# An antibody Fv against a helical rubrerythrin domain

The target, a rubrerythrin diiron-binding domain-containing protein from Chlamydiota: MITKKDALDYFNQILKLEEKMALIYHQTIKKISDSSIINKFKRMEQEEHEHADAVQNLKDLLEQYWKD

The starting antibody Fv: VH: QVQLKQSGPGLVAPSQSLSITCTVSGFTLIFADDSWVRQPPGKGLEWLGVILADENTNYNSALKSRLTISKDNSKSQVFLKMNSLQSEDTARYYCASRKKTDYEVPYWGQGTSVTVSA VL: DVLMTQSPLSLPVSLGDQASISCRSSQSLLNSNGISYLEWYLQKPGQSPKLLIYKVSRRASGVPNRFSGSGSGTDFTLKISRVEAEDLGVYYCFQSSHLPFTFGGGTKLEIK

Modelled complex:
Amino acid sequence: MITKKDALDYFNQILKLEEKMALIYHQTIKKISDSSIINKFKRMEQEEHEHADAVQNLKDLLEQYWKD
Amino acid sequence: QVQLKQSGPGLVAPSQSLSITCTVSGFTLIFADDSWVRQPPGKGLEWLGVILADENTNYNSALKSRLTISKDNSKSQVFLKMNSLQSEDTARYYCASRKKTDYEVPYWGQGTSVTVSA
Amino acid sequence: DVLMTQSPLSLPVSLGDQASISCRSSQSLLNSNGISYLEWYLQKPGQSPKLLIYKVSRRASGVPNRFSGSGSGTDFTLKISRVEAEDLGVYYCFQSSHLPFTFGGGTKLEIK
Repeated sequence: MITKKDALDYFNQILKLEEKMALIYHQTIKKISDSSIINKFKRMEQEEHEHADAVQNLKDLLEQYWKD
Repeated sequence: QVQLKQSGPGLVAPSQSLSITCTVSGFTLIFADDSWVRQPPGKGLEWLGVILADENTNYNSALKSRLTISKDNSKSQVFLKMNSLQSEDTARYYCASRKKTDYEVPYWGQGTSVTVSA
Repeated sequence: DVLMTQSPLSLPVSLGDQASISCRSSQSLLNSNGISYLEWYLQKPGQSPKLLIYKVSRRASGVPNRFSGSGSGTDFTLKISRVEAEDLGVYYCFQSSHLPFTFGGGTKLEIK
């Protein structure tokens, strides 16, 4: 069914997507002058970091505990 | 190809400040942890500090009052500033980058040789 | 801060010998997620350090299987089953389980 490699590859794809989204939010903040909107984008960027940390931790645990 | 290219002065007068820039090509730093490490001549590696992906910093306890690490994700640059240099700060200074998407392959700069003398 | 102690400081070998390098931490490197973030680096003369082993026992990409890492808690070992000329240099253990991160003092692997 799903292999350890397939699962790790899927998590890597998720991390790459979250990296792109975080970078987009980071760059977009520089184009905005309204402080309320800036704060919303900063929160979204921070959420991408938190999601990426969670995905990385899941990758580490999956790699450690996968039953072959 | 990933490259970490370091720039900065090779010679620094005592009591002056050191600034080194690490310019990264081939990947973005938004999800990277970026560290600085130094090595005095003939001595071991000494970790200086890190700026994490979320831009939180942490420093070597003995040096933290003299160190500032920062980065510019838009320019893919990491910066080291160290104040009040003395002769014992003579060393080769390295930047290193490790990203979540490629954790098993940390990338190192070529190092910057810094000599502190009058 | 976590003190990392390596032994021996110098390890003279003949080519083809087995080599074993020890690293001891002043605190457990086991994090709450069950993972110890202990690494081994090799630095050859005139070069930047290169990662050999991460998470105690995982070989980095391109690292020959004659290198193996083991250990847990506070005691860690790097073994080289048959030393080759390209393996000569200084070996460092490194922990990233606890901030601030710390290196061991180094072990020089050299020809007898």

The site is helical and rich in acidic residues. The heavy chain covers the target around Glu19, Ala22 and His49, while the light chain sits near target Asn57 and Asp60. Residues are numbered sequentially along each chain. All structures and binding effects here are computed and would need experimental confirmation.

## Heavy-chain position 31 and its surroundings

Our calculations indicate that heavy-chain F31R disfavors complex formation. The original Phe31 lies against target Glu18, Glu19, Ala22, Glu48, His49 and Ala52, and with arginine no reliable binding mode emerges. Despite the nearby acids, this spot appears to suit a flat, nonpolar ring better than a flexible cation.

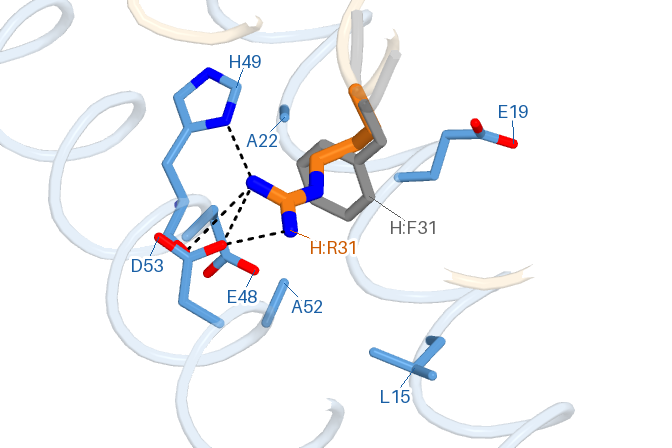
Heavy-chain F31R near target Glu19, Ala22 and His49, with the old side chain gray, the new one orange and target residues blue. The close-ups each come from a single predicted structure, whose polar contacts are dashed; some don't hold up in repeat predictions, and the text doesn't count them.

Heavy-chain F31L with A53F is predicted to reduce affinity sharply relative to the starting design. Leucine is smaller than the ring it replaces, while phenylalanine adds bulk where heavy-chain Ala53 only grazes target His49. The complex cannot be placed with confidence, and either mutation could be responsible.

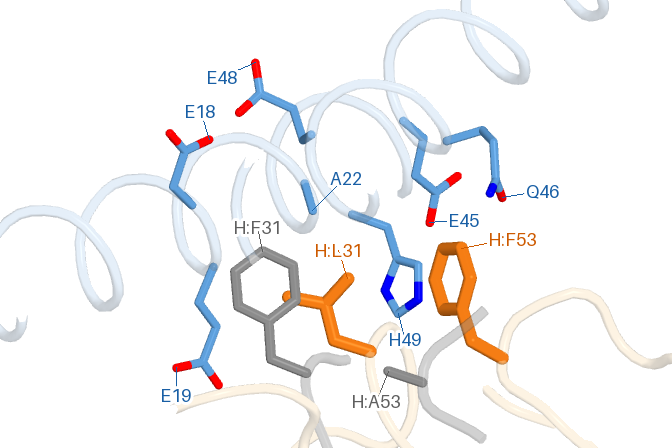
Heavy-chain F31L and A53F near target Glu19, Gln46 and His49.

Carrying heavy-chain F31N and K99E, the binder forms a much weaker modelled interaction, with no dependable pose. The ring gives way to a small amide, and the salt bridge from heavy-chain Lys99 to target Glu19 is traded for possible repulsion.

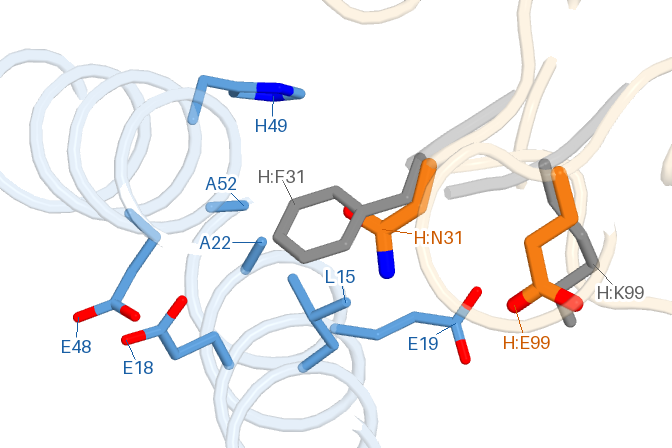
Heavy-chain F31N and K99E, overlaid on the earlier design's pose, near target Glu19 and His49.

Heavy-chain I30S with F31L strongly disfavors the computed complex, and again the pose is uncertain. The original Ile30 rests on target Glu19, Ala22, Leu23 and His26, so shrinking both neighbors probably strips too much nonpolar surface from one patch.

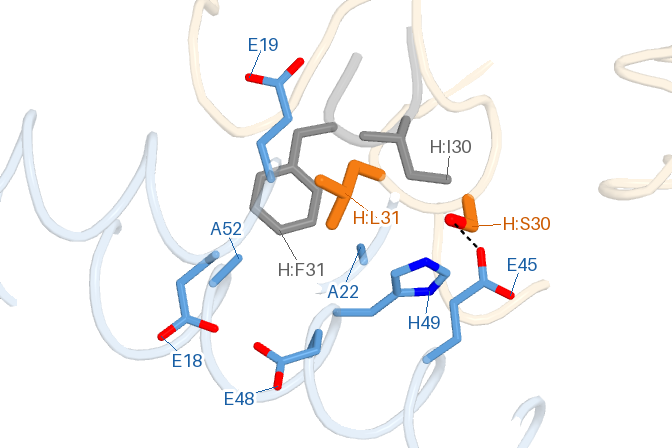
Heavy-chain I30S and F31L near target Glu19, Ala22 and His49.

## Around target Asp60 and Glu63

Light-chain I35L is predicted to preserve affinity. Leucine keeps isoleucine's contact with target Asp60 and also reaches Gln64, while heavy-chain Glu104 no longer sits close to target Glu63. These shifts bring no clear gain, so the starting design stays.

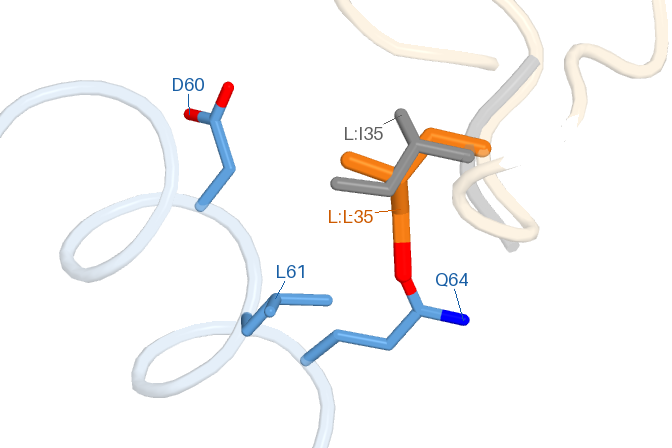
Light-chain I35L near target Asp60, Leu61 and Gln64.

With heavy-chain E104N, the binder forms a stronger predicted interaction, and this candidate becomes the best design so far. The glutamate lay near the like charge of target Glu63, whereas the neutral asparagine hydrogen-bonds to target Gln56. Light-chain Tyr54 gains a hydrogen bond to target Glu63, and heavy-chain Asp54 meets target His49. Relief of repulsion and the new contacts plausibly work together.

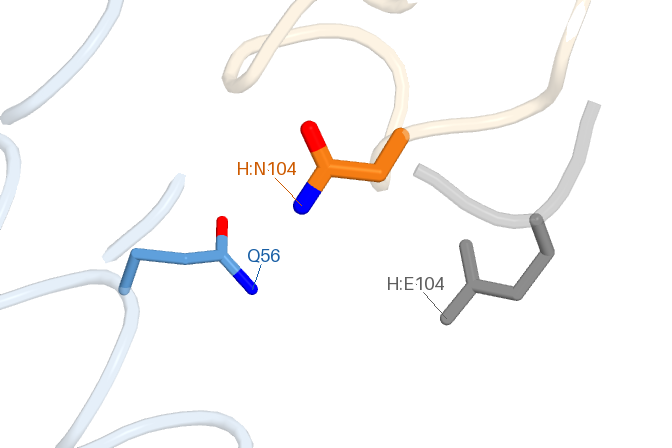
Heavy-chain E104N near target Gln56, with the old binder overlaid on the new pose.

## The heavy chain's aromatic contacts

Our calculations indicate that heavy-chain F31G with Y103L strongly disfavors complex formation. Glycine removes the side chain altogether, and leucine cannot reproduce the hydrogen bond to target Asp9 made by heavy-chain Tyr103, which also lies against target Asn12 and Lys59. No trustworthy pose remains, and the two losses cannot be separated.

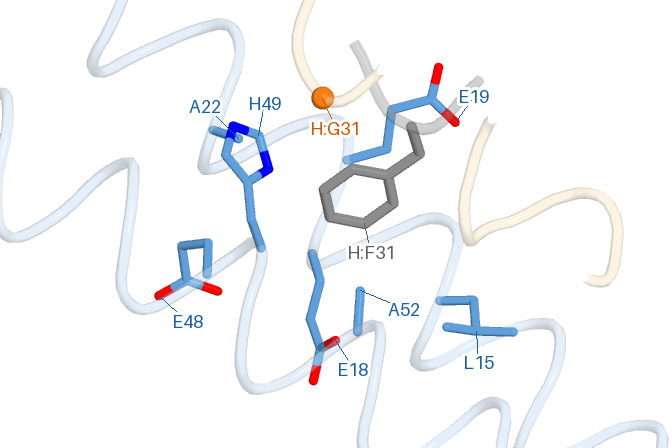
Heavy-chain F31G near target Glu19, Ala22 and His49.

## The light chain and the target's C-terminal end

Light-chain R58N is predicted to leave affinity about the same and is not adopted here. Arginine touches target Glu63 and hydrogen-bonds to its backbone, whereas asparagine merely brushes Glu63 and Gln64. The arginine's contacts seem dispensable.

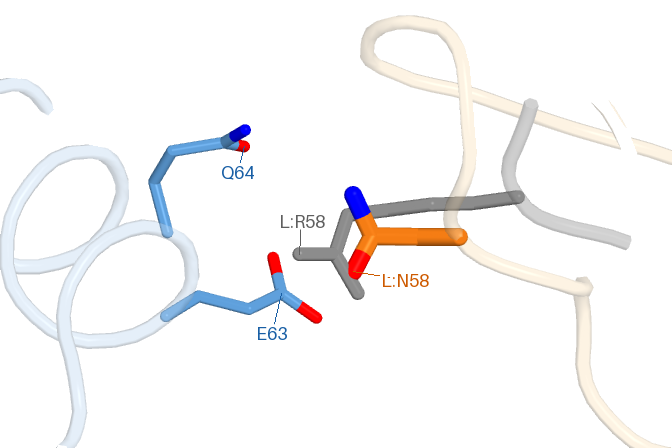
Light-chain R58N near target Glu63 and Gln64.

Carrying light-chain N33V, the binder forms a weaker modelled interaction than the best design so far. Valine contacts target Leu61 and its backbone bonds to target Tyr65, but the asparagine's hydrogen bond to target Asn57 is gone. That pairing of amides appears to be worth more than its replacements.

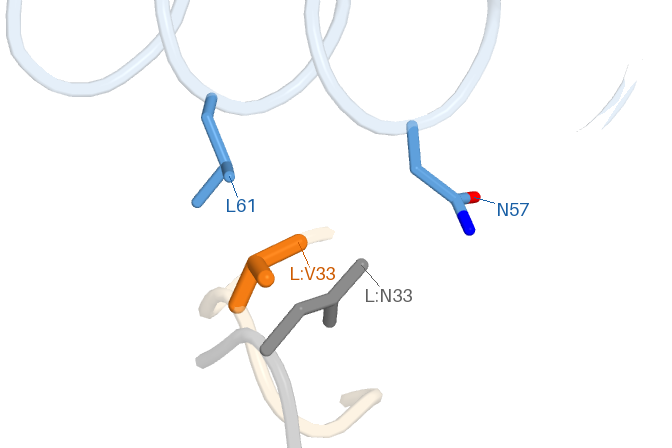
Light-chain N33V near target Asn57 and Leu61.

Together, heavy-chain K99A and light-chain R58N favor the computed complex, and both are carried forward. Alanine gives up the salt bridge to target Glu19 and makes no lasting contact. Light-chain Asn58 now hydrogen-bonds to target Gln64, and light-chain Lys55 to the backbone of target Asp60. Since R58N alone is neutral, the gain seems to need K99A, alone or in combination. A salt bridge need not repay the cost of taking its charges out of water.

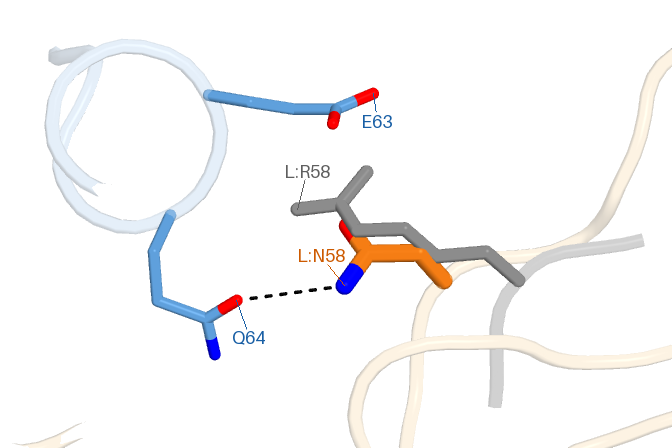
Light-chain R58N near target Glu63 and Gln64.

## The patch around target Leu23

Heavy-chain T28Y is predicted to enhance affinity and joins the best design so far. Threonine offers a hydrogen bond to target Glu19, while tyrosine lies across both Glu19 and Leu23. Covering the leucine with a broad ring probably outweighs the lost bond.

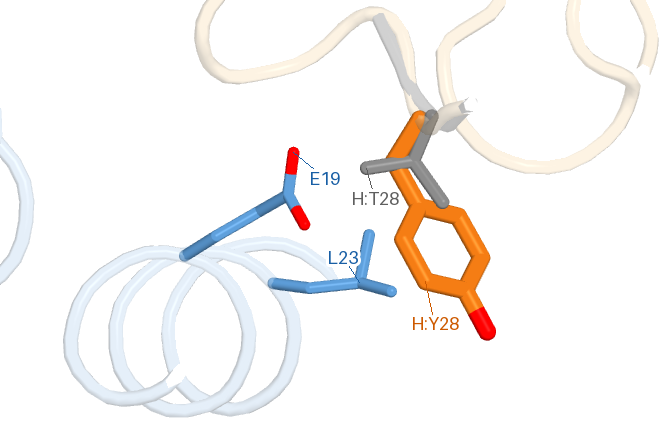
Heavy-chain T28Y near target Glu19 and Leu23.

With heavy-chain I30L, the modelled interaction is weaker. Leucine retains target Ala22 and Leu23 and picks up Glu19 and His49, but leaves His26. The two side chains are isomers, so shape, perhaps isoleucine's branch near the backbone, is the likely difference.

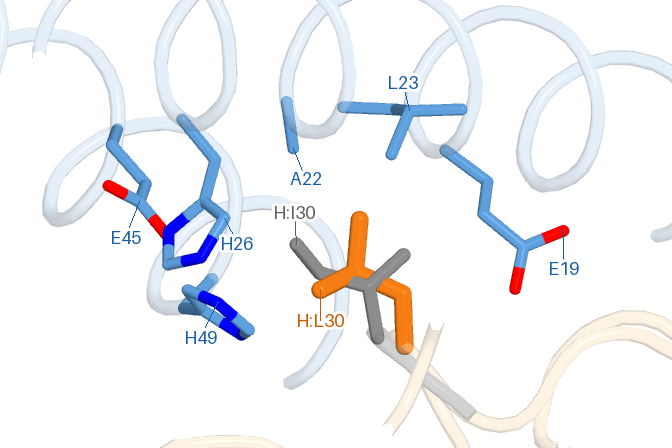
Heavy-chain I30L near target Ala22, Leu23, His26 and His49.

## Across both chains

Our calculations indicate that heavy-chain D102E with light-chain I35L favors complex formation, and both mutations are kept. Light-chain Leu35 extends isoleucine's contacts with target Asp60 and Leu61 to Gln64 and Tyr65. Heavy-chain position 102 loses its backbone hydrogen bond to target Lys59 and makes no steady contact, but neighboring Thr101 gains hydrogen bonds to target Asn12 and Glu19. The loop may settle differently, though I35L was neutral in an earlier setting and neither mutation can take sole credit.

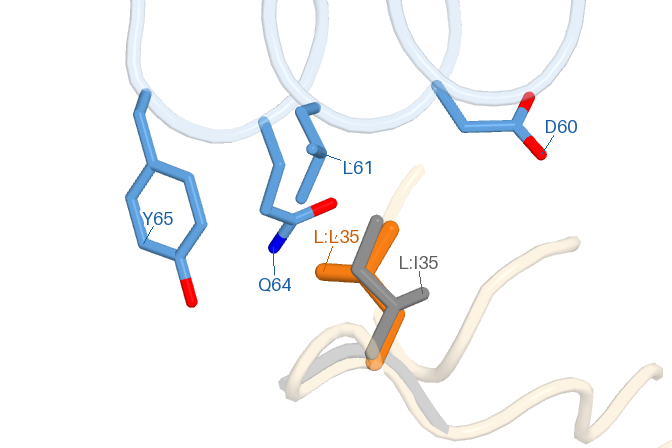
Light-chain I35L near target Asp60, Leu61, Gln64 and Tyr65.

Light-chain L35W with K55W is predicted to reduce affinity. Trp55 still touches target Asp60 and Glu63 but cannot form the lysine's salt bridges to them, and Trp35 loses target Leu61 and Tyr65. The hydrogen bonds from light-chain Asn33 and Tyr37 to the target also vanish, suggesting that the bulky pair disrupts a polar network.

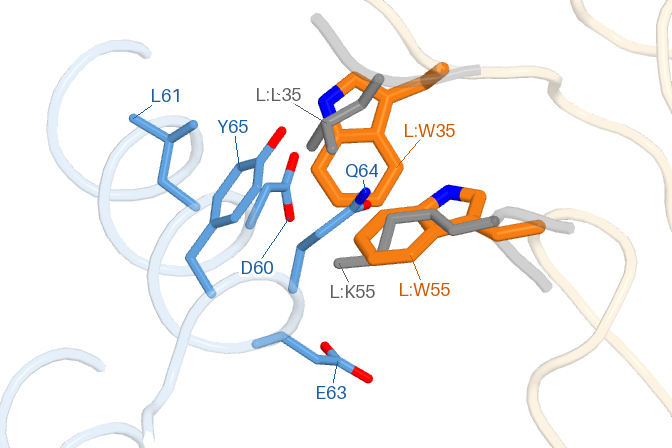
Light-chain L35W and K55W near target Asp60, Leu61, Glu63 and Tyr65.

Carrying heavy-chain F31M and light-chain L35V, the binder forms a weaker predicted interaction than the best design so far. Methionine keeps part of the ring's footprint but misses target Ala22 and His49. The shorter valine only skims target Asp60, Leu61 and Gln64, and loses Tyr65. Both patches look underfilled, and either may account for the decline.

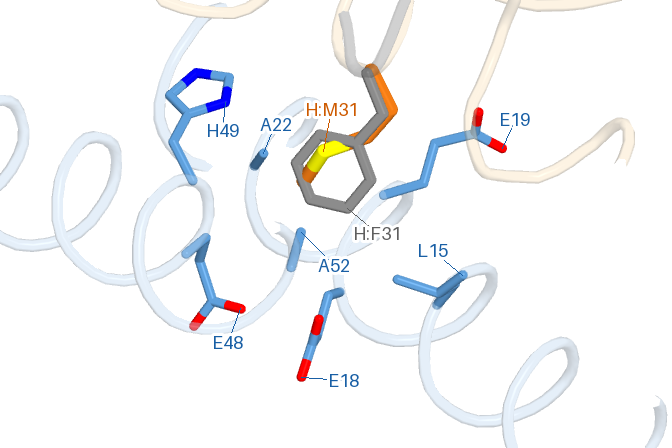
Heavy-chain F31M near target Glu19, Ala22, His49 and Ala52.

## Beside target Leu15 and Gln64

Heavy-chain T101Y strongly disfavors the computed complex. Like threonine, tyrosine touches target Leu15, Lys16 and Glu19 and hydrogen-bonds to Asn12 and Glu19. It also lies against target Asn12, which heavy-chain Tyr103 leaves for target Leu8. These contacts do not explain so large a drop, although crowding is possible.

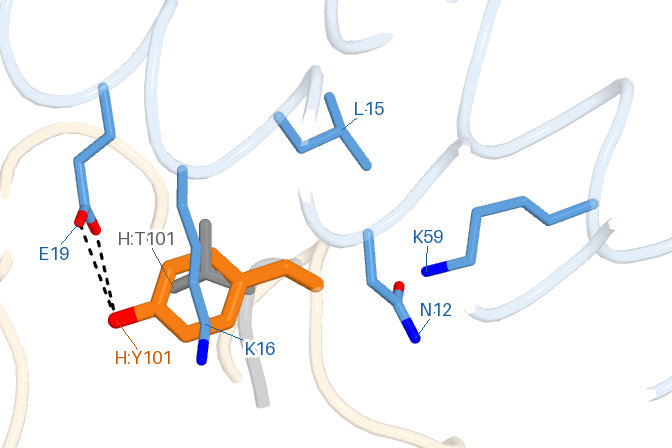
Heavy-chain T101Y near target Asn12, Leu15, Lys16 and Glu19.

Light-chain N58D is predicted to reduce affinity. Aspartate loses asparagine's hydrogen bond to target Gln64 and brings a negative charge close to target Glu63, while light-chain Lys55 loses its salt bridge to target Asp60. Arginine and asparagine are both tolerated at position 58, which points to the acid as the problem.

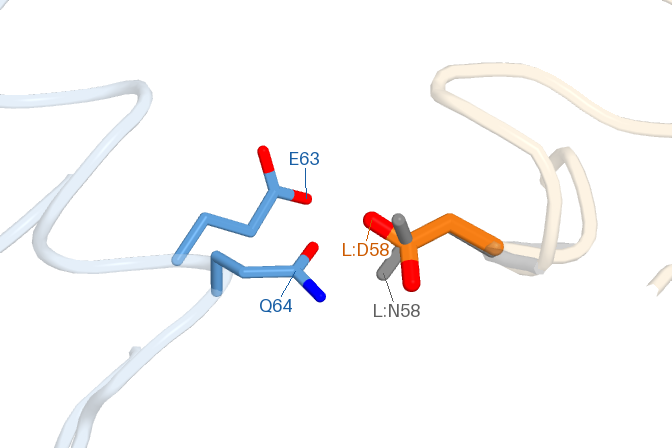
Light-chain N58D near target Glu63 and Gln64.

## What the target wants from a binder

The best design overall carries heavy-chain T28Y, K99A, D102E and E104N with light-chain I35L and R58N. It is predicted to bind far better than the starting design, through a confidently modelled interface.

Its sequence: VH: QVQLKQSGPGLVAPSQSLSITCTVSGFYLIFADDSWVRQPPGKGLEWLGVILADENTNYNSALKSRLTISKDNSKSQVFLKMNSLQSEDTARYYCASRAKTEYNVPYWGQGTSVTVSA VL: DVLMTQSPLSLPVSLGDQASISCRSSQSLLNSNGLSYLEWYLQKPGQSPKLLIYKVSNRASGVPNRFSGSGSGTDFTLKISRVEAEDLGVYYCFQSSHLPFTFGGGTKLEIK

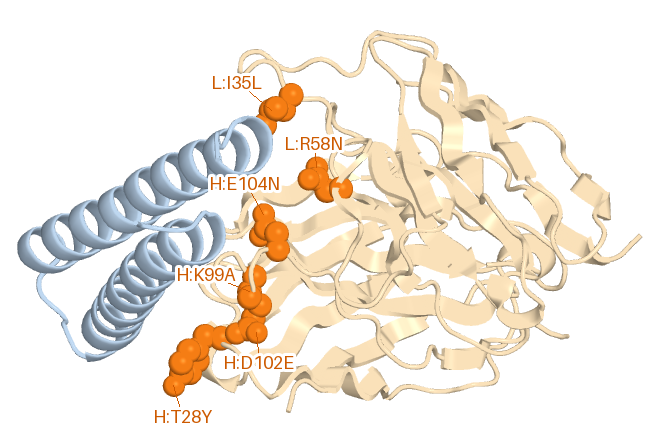
The whole final complex, with the target pale blue, the binder pale orange and side chains that differ from the start as orange spheres.

On the heavy chain, the predictions favor broad, well-fitted side chains over target Glu19, Ala22, Leu23 and His49: tyrosine at 28, isoleucine at 30 and phenylalanine at 31. Every candidate lacking Phe31 fares worse, although most carry a second mutation. They also favor compact threonine at heavy-chain 101 and neutral asparagine at 104. Heavy-chain Lys100 pairs with target Asp53 and Tyr103 with target Asp9, though neither is tested alone, while the salt bridge from heavy-chain 99 appears dispensable.

On the light chain, the predictions favor polar partners: Asn33 for target Asn57, Lys55 for target Asp60 and Glu63, and a non-acidic residue at 58. Light-chain Tyr37 and Tyr54 add hydrogen bonds to those same acids, and a medium-sized aliphatic residue at 35 covers target Leu61 and its neighbors. The predictions argue against negative charge near target Glu63, a large ring at heavy-chain 101, paired tryptophans at light-chain 35 and 55, and trading the light-chain Asn33 hydrogen bond for nonpolar contact.